# Side-chain replacements in a minibinder for a DUF2267 protein

The target is a bacterial DUF2267 domain-containing protein.

Target sequence: MPMPMEYQHASEEFERFLADARDTAGLGTRNQTYTVVQSVLLTFRRRLDVHQAIRFAQVLPPVLRAIFIADWDTTVPPVPFTDRETLAREVQALRPHHNFATAASITDVATALRRHVDMAKFKAVLARLPEGAAAFWHVADPERT

Starting binder sequence: MPPRFRELAAELSELLRRGELKASNPEALRLLQEMAQIAAANREQPELERIADDFFYRYVGGD

Predicted structure:
Amino acid sequence: MPMPMEYQHASEEFERFLADARDTAGLGTRNQTYTVVQSVLLTFRRRLDVHQAIRFAQVLPPVLRAIFIADWDTTVPPVPFTDRETLAREVQALRPHHNFATAASITDVATALRRHVDMAKFKAVLARLPEGAAAFWHVADPERT
Amino acid sequence: MPPRFRELAAELSELLRRGELKASNPEALRLLQEMAQIAAANREQPELERIADDFFYRYVGGD
């Protein structure tokens, strides 16, 4: 086999993620979901330097990994994590005419993404990132609260 | 097909025909948002998502 299975099935895995995120967020279409997912990923990326971003990207599924690092001006210095409400407004502002993001979009995308990553690796990389990184992707367990 | 969804499709088709399915027209986004909500509420009809997605794709491309 000339390539790893994850690359061979990357598009199919990405479609499954988009459908899951669409349903989790209550969005109407996969393209609308893509714009929300991208906006959440870009908002998170703005807090990371290049080394941190590469470490985080390694735990993502292949297509999301590519989306996470695309079109990045790495000469712009990172900004600190802020409160959840401010982060949610930044997500909504990234595509003011095309973005169906809401105050809940970070949580909705996090809920879906956690189903599509190795959670042990995901938690491990977040622990090595700036303060606020783990909180960004945190999802309360409805069954425990 | 829900009747309101059919009405929205007709309105969005007319905007498309007139070259008004784009970000400079705030009516376009309002219609798209309502159409998306109906598609999400009616997941058992996957055609609704496909139609809504086609209008959204054209809306983005109209910028």

All structures and outcomes described here are computed predictions that have not been verified by measurement.

## Trial 1: A40T/R43K

The A40T/R43K variant is predicted to bind far more weakly than the starting binder, which remains the working design. Binder A40, in helix 2, grazes target G26, L27 and G28. Binder R43, in a loop, forms a salt bridge with target D23 and a hydrogen bond to the target's L27 backbone. Lysine keeps the charge but offers fewer hydrogen-bonding options, while threonine adds bulk. The variant has no reliable pose, and the two effects cannot be separated.

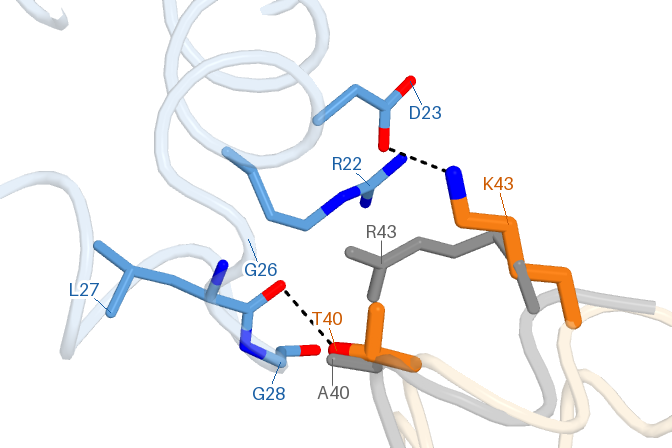
A40T/R43K near target R22, D23 and G26 to G28, with old side chains gray, new ones orange and target residues blue. Only one of the repeated predictions is pictured each time, with dashes for its possible hydrogen bonds; the description keeps to bonds found in a majority of the models.

## Trial 2: F56Y

The F56Y form is expected to grip the target more tightly, and it becomes the working design. In helix 3, binder F56 lies against target N31, Q32, T35 and F100. Tyrosine keeps the packing with N31 and Q32 and adds hydrogen bonds to target T35 and the H98 backbone. Its hydroxyl probably satisfies polar groups that phenylalanine cannot, outweighing the reduced packing.

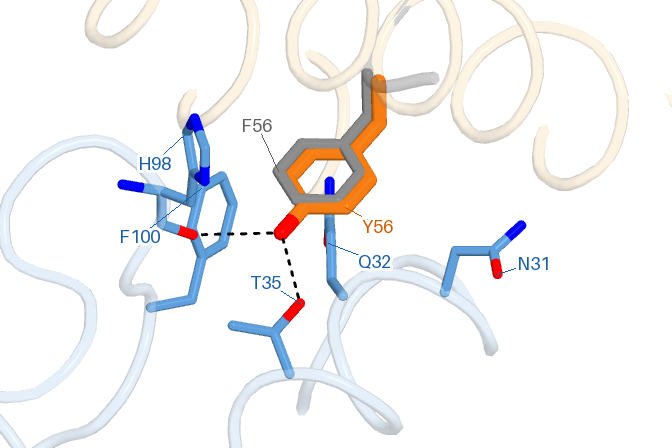
F56Y among target N31, Q32, T35, H98 and F100.

## Trial 3: L32V/Y56P

For L32V/Y56P, the computed result is much weaker binding. Binder L32, in helix 2, only skims target Q32 and F100, whereas Y56 both packs and hydrogen-bonds. Proline removes the aromatic ring and hydroxyl and tends to break helices. That could explain why no convincing complex emerges, although valine may contribute.

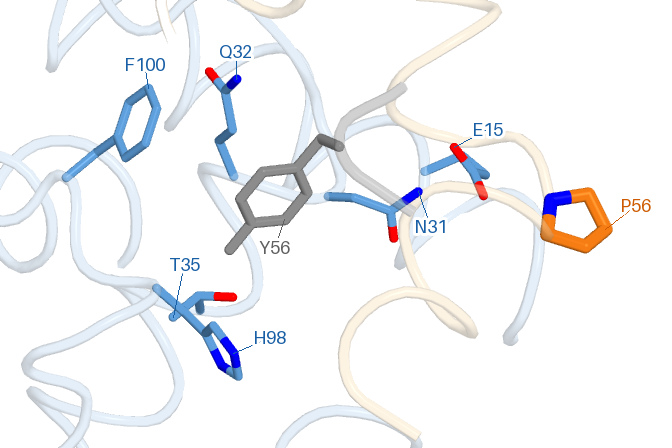
Y56P overlaid on the earlier pose, near target N31, Q32, T35, H98 and F100.

## Trial 4: E49T/Y59D

With E49T/Y59D, the modelled association is far weaker than in the working design. On helix 3, binder E49 forms salt bridges with target R22 and R30, while Y59 rests on target H98 and hydrogen-bonds to the H97 backbone. The variant cannot be placed with confidence. Losing either the charge at 49 or the ring at 59 could be responsible.

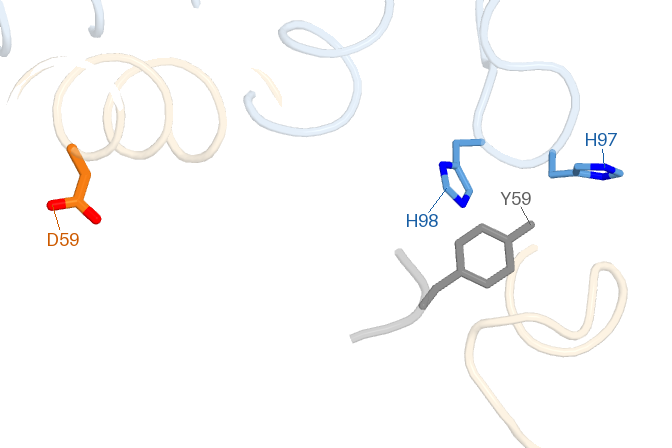
Y59D overlaid on the earlier pose, beside target H97 and H98.

## Trial 5: D53N/V60Q

The D53N/V60Q interaction loses much of its predicted strength. In helix 3, binder D53 hydrogen-bonds to target T29 and N31, including the N31 backbone, and V60 leans on target H98. Asparagine removes the charge and turns an acceptor into a donor, while glutamine makes a nonpolar contact polar. Either might unsettle the interface, but there is no dependable pose to inspect.

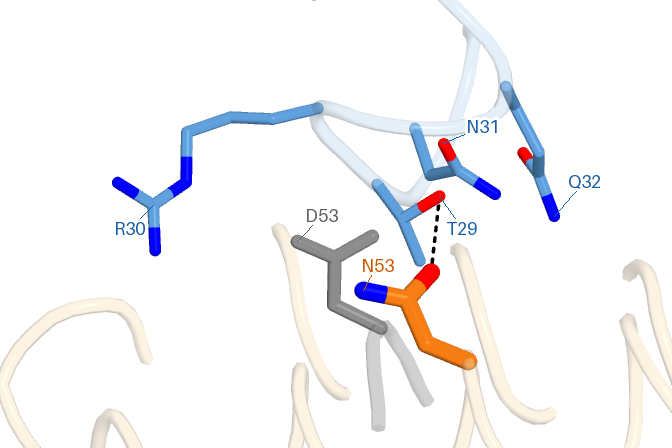
D53N beside target T29, R30, N31 and Q32.

## Trial 6: E49R

The E49R form is predicted to hold the target far less tightly. Binder E49 pairs with target R22 and R30, so arginine here would bring a positive charge to two others. Repulsion and lost salt bridges are likely causes, though the variant's own contacts remain unresolved.

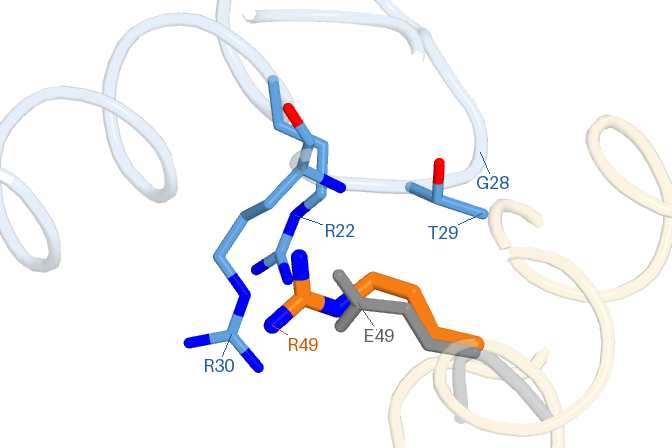
E49R overlaid on the earlier pose, near target R22, G28, T29 and R30.

## Trial 7: R43D

Computed binding for R43D is much weaker. In the working design, binder R43 pairs with target D23, hydrogen-bonds to the backbone of target L27 and G28, and lies against target R22 despite their like charges. Aspartate yields no trustworthy pose. Any attraction to R22 apparently cannot offset losing those bonds and facing the acidic D23.

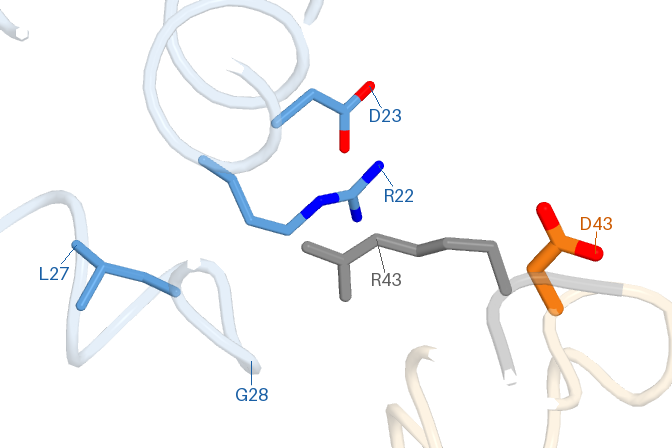
R43D near target R22, D23, L27 and G28.

## Trial 8: A40N

In the A40N variant, attachment to the target is expected to be weaker than in the working design. Binder A40 only brushes the target loop from G26 to G28, yet asparagine leaves the binder's placement uncertain. A light contact need not mean spare room: this spot may accommodate only a small side chain.

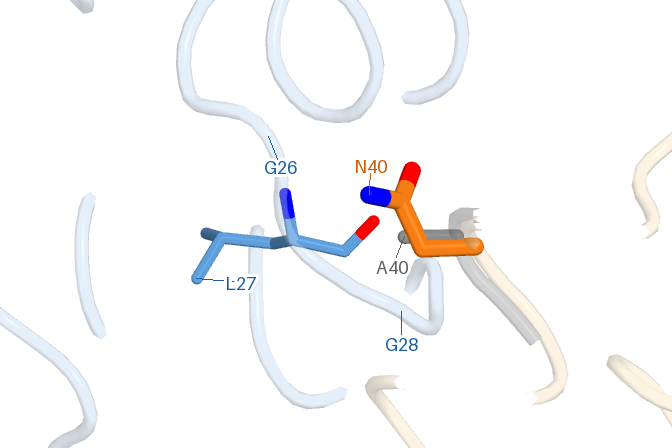
A40N beside target G26, L27 and G28.

## Trial 9: E49W

The modelled interaction of E49W falls far below that of the working design. Tryptophan offers a broad surface but cannot reproduce the glutamate's salt bridges to target R22 and R30. No clear binding arrangement appears, suggesting that bulk is a poor substitute for charge here.

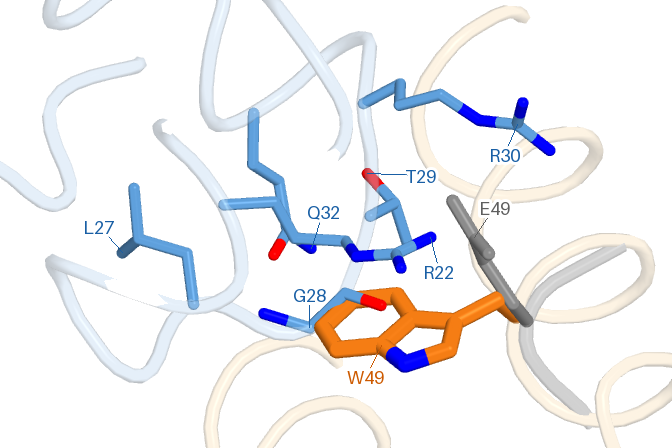
E49W overlaid on the earlier pose, near target R22, T29 and R30.

## Trial 10: Y59I

The Y59I form is predicted to grip less tightly. Binder Y59 reaches target H98 and the H97 backbone, whereas isoleucine makes no consistent target contact. Binder L29 also loses its packing against target F100. A short, branched side chain probably lacks the reach this position needs, and it has no hydroxyl for hydrogen bonding.

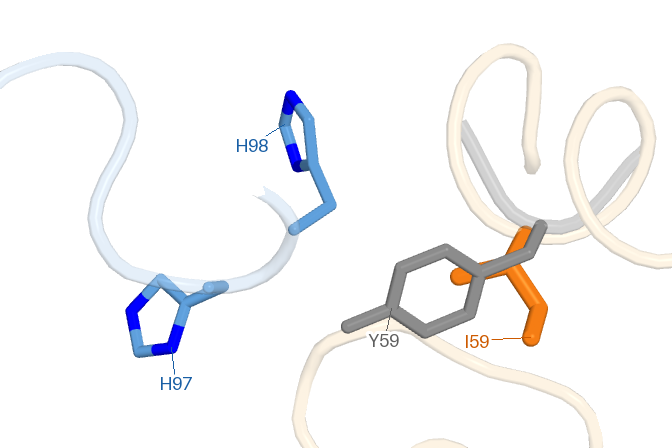
Y59I beside target H97 and H98.

## Trial 11: E49D

For E49D, the calculation gives far weaker binding. Aspartate keeps the negative charge but is one methylene shorter, and no credible pose results. Binder E49 touches target T29 and hydrogen-bonds to the R30 backbone while pairing with target R22 and R30, so length seems to matter along with charge.

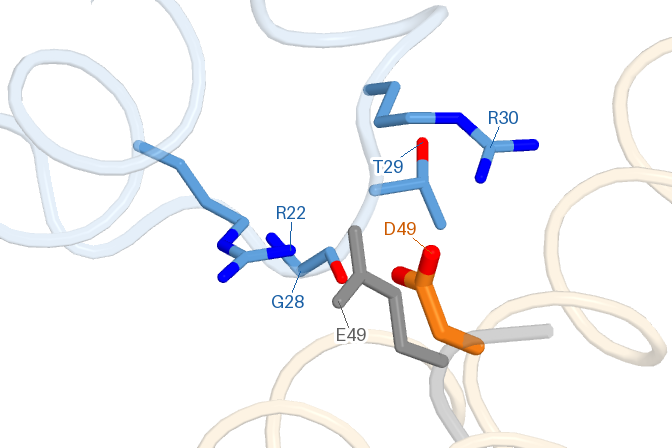
E49D near target R22, G28, T29 and R30.

## Trial 12: L29I

With L29I, predicted binding is about as strong as in the working design, which keeps its leucine. Both isomers pack against target F100 from helix 2, consistent with their similar size and nonpolar character. Binder Y56 gains a contact with F100, without evident benefit.

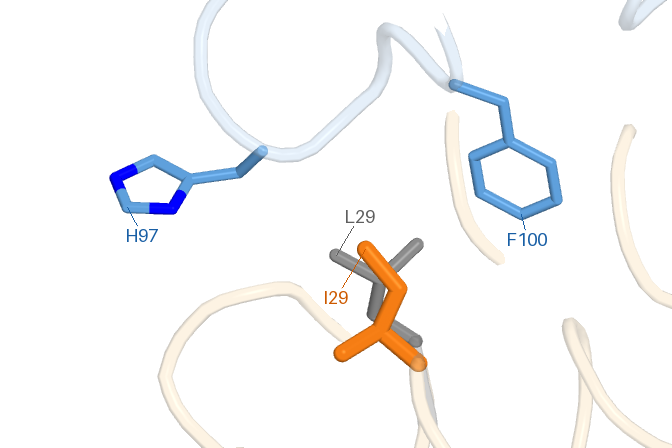
L29I beside target H97 and F100.

## Trial 13: R43N

The R43N interaction is computed to lose a great deal of strength. Asparagine can hydrogen-bond, but it cannot form arginine's salt bridge with target D23 and is probably too short to reach the L27 and G28 backbone in the same way. The variant finds no well-defined place on the target.

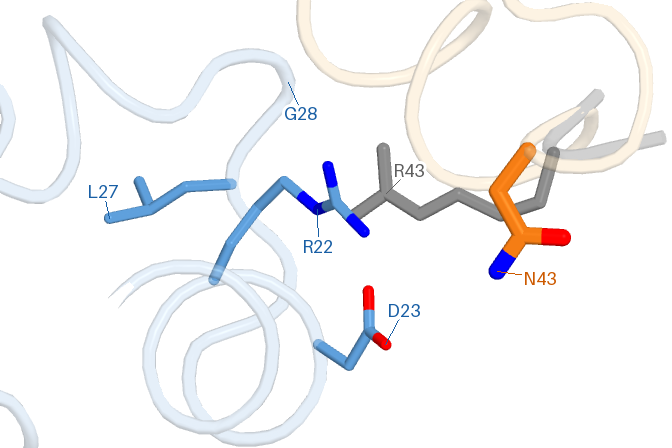
R43N near target R22, D23, L27 and G28.

## Trial 14: A36L

The A36L form is expected to grip more tightly, and the replacement joins F56Y in the working design. From helix 2, binder A36 scarcely reaches target G28, Q32 and F100, while leucine packs against all three. Binder L32 now meets target F100, and Y56 gains packing with target T35 and H98, although binder A23 loses contact with target H97. Leucine appears to fill an underused space and help its neighbours settle.

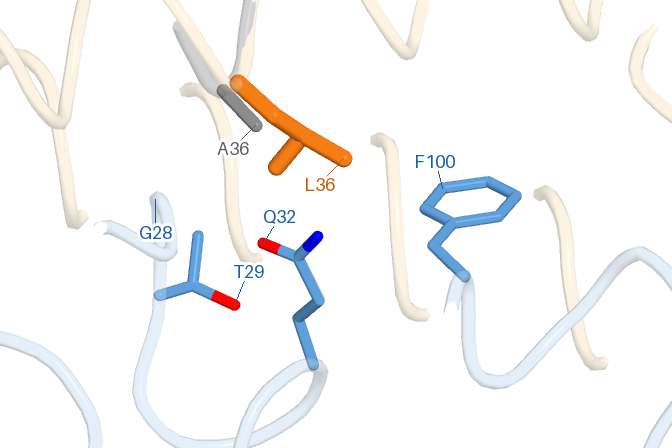
A36L among target G28, T29, Q32 and F100.

## Trial 15: E49L

Modelling E49L gives much weaker binding. In the working design, binder E49 forms a salt bridge with target R22 and hydrogen-bonds to the R30 backbone. The variant docks differently, with leucine against target Y7 and P62. These new contacts probably reflect loss of the original anchor, so they should not be read as progress.

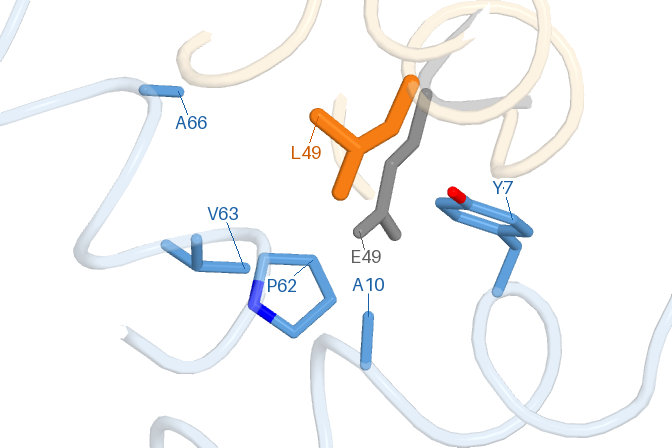
E49L near target Y7, A10, P62, V63 and A66, with the earlier binder overlaid on the variant's pose.

## Trial 16: L36A/R43E

In the L36A/R43E variant, the predicted association is far weaker than in the working design. Alanine gives up leucine's packing against target G28, Q32 and F100, while glutamate would face target D23 with a like charge. Both plausibly hurt, but their shares are unknown and no reliable complex is obtained.

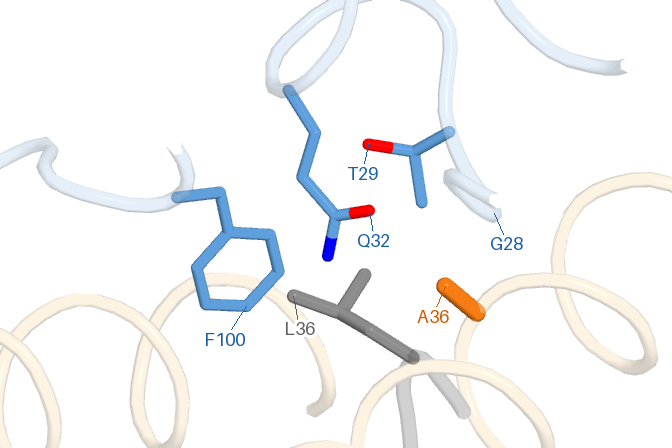
L36A among target G28, T29, Q32 and F100.

## Trial 17: R43Q

The R43Q interaction drops sharply in computed strength. Glutamine is longer than asparagine, yet it too leaves the pose undetermined. Polarity and extra reach seem insufficient without arginine's charged guanidinium group, which can engage target D23 and the nearby backbone together.

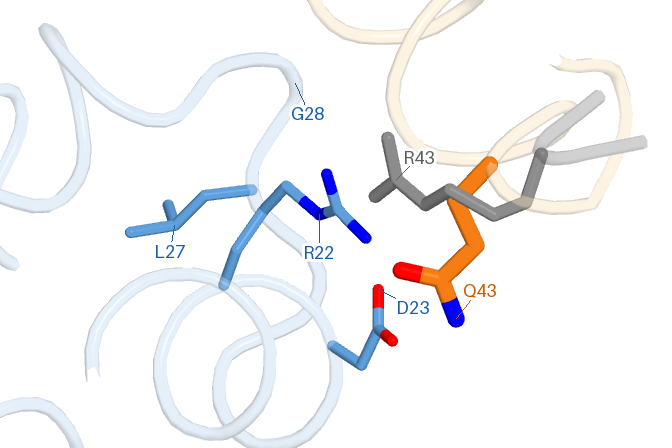
R43Q overlaid on the earlier pose, near target R22, D23, L27 and G28.

## Trial 18: R43E/D53T

The R43E/D53T form is predicted to hold on far less tightly. Glutamate reverses the charge facing target D23, and threonine removes the carboxylate that bonds to target T29 and N31. The binder's position becomes uncertain, and neither replacement can be blamed alone.

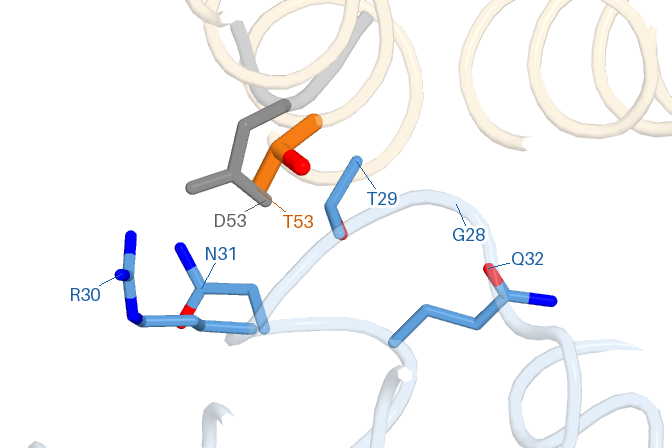
D53T overlaid on the earlier pose, beside target G28 to Q32.

## Trial 19: L29R/L32M

For L29R/L32M, the computed result is much tighter binding, and both replacements enter the working design. Binder L29 touches target H97 and F100, while arginine retains only H97. Binder L32 packs against target F100, which methionine merely grazes. Elsewhere, binder A39 gains contact with target G28, R43 loses its bond to the G28 backbone, and Y56 loses packing with target F100. These contacts do not explain so large a gain, and neither replacement can take sole credit.

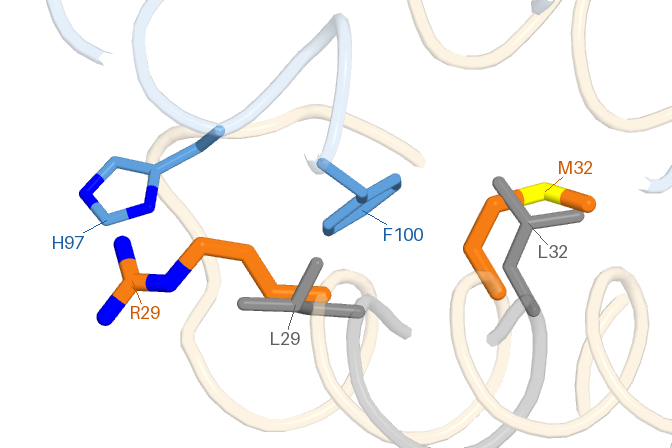
L29R/L32M beside target H97 and F100.

## The resulting design

The best design in the series carries L29R/L32M/A36L/F56Y. It is predicted to bind far more strongly than the starting binder, with a confidently modelled interface.

Final binder sequence: MPPRFRELAAELSELLRRGELKASNPEARRLMQEMLQIAAANREQPELERIADDFYYRYVGGD

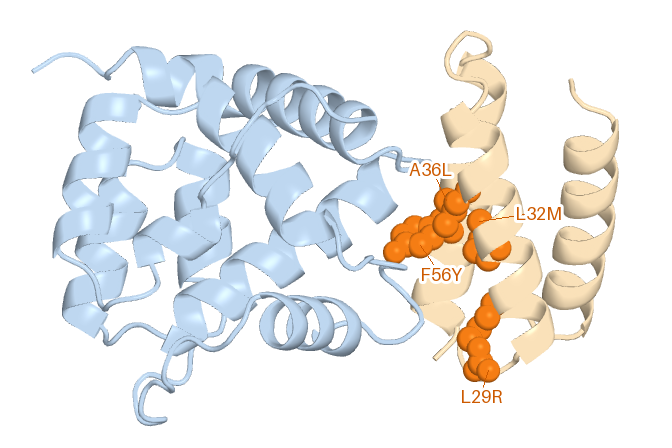
The whole final complex, with the target pale blue, the binder pale orange and side chains that differ from the start as orange spheres.

## What this target wants from a binder

The predictions favor two precisely matched charges on the binder: arginine at 43 for target D23 and the L27 backbone, and glutamate at 49 for target R22 and the R30 backbone. Aspartate at 53 also appears worth keeping for its bonds to target T29 and N31, although it is only replaced alongside other positions.

Around these anchors, they favor leucine at 36 to pack against target G28, Q32 and F100, and tyrosines at 56 and 59 to combine packing with hydrogen bonds around target T35, H97 and H98. Binder R29 and M32 are favored as a pair, and position 40 seems best left small.

The predictions argue against reversing or removing the charges at binder positions 43 and 49, shortening E49, enlarging A40 or stripping the ring from Y59. Proline within helix 3 is probably best avoided too.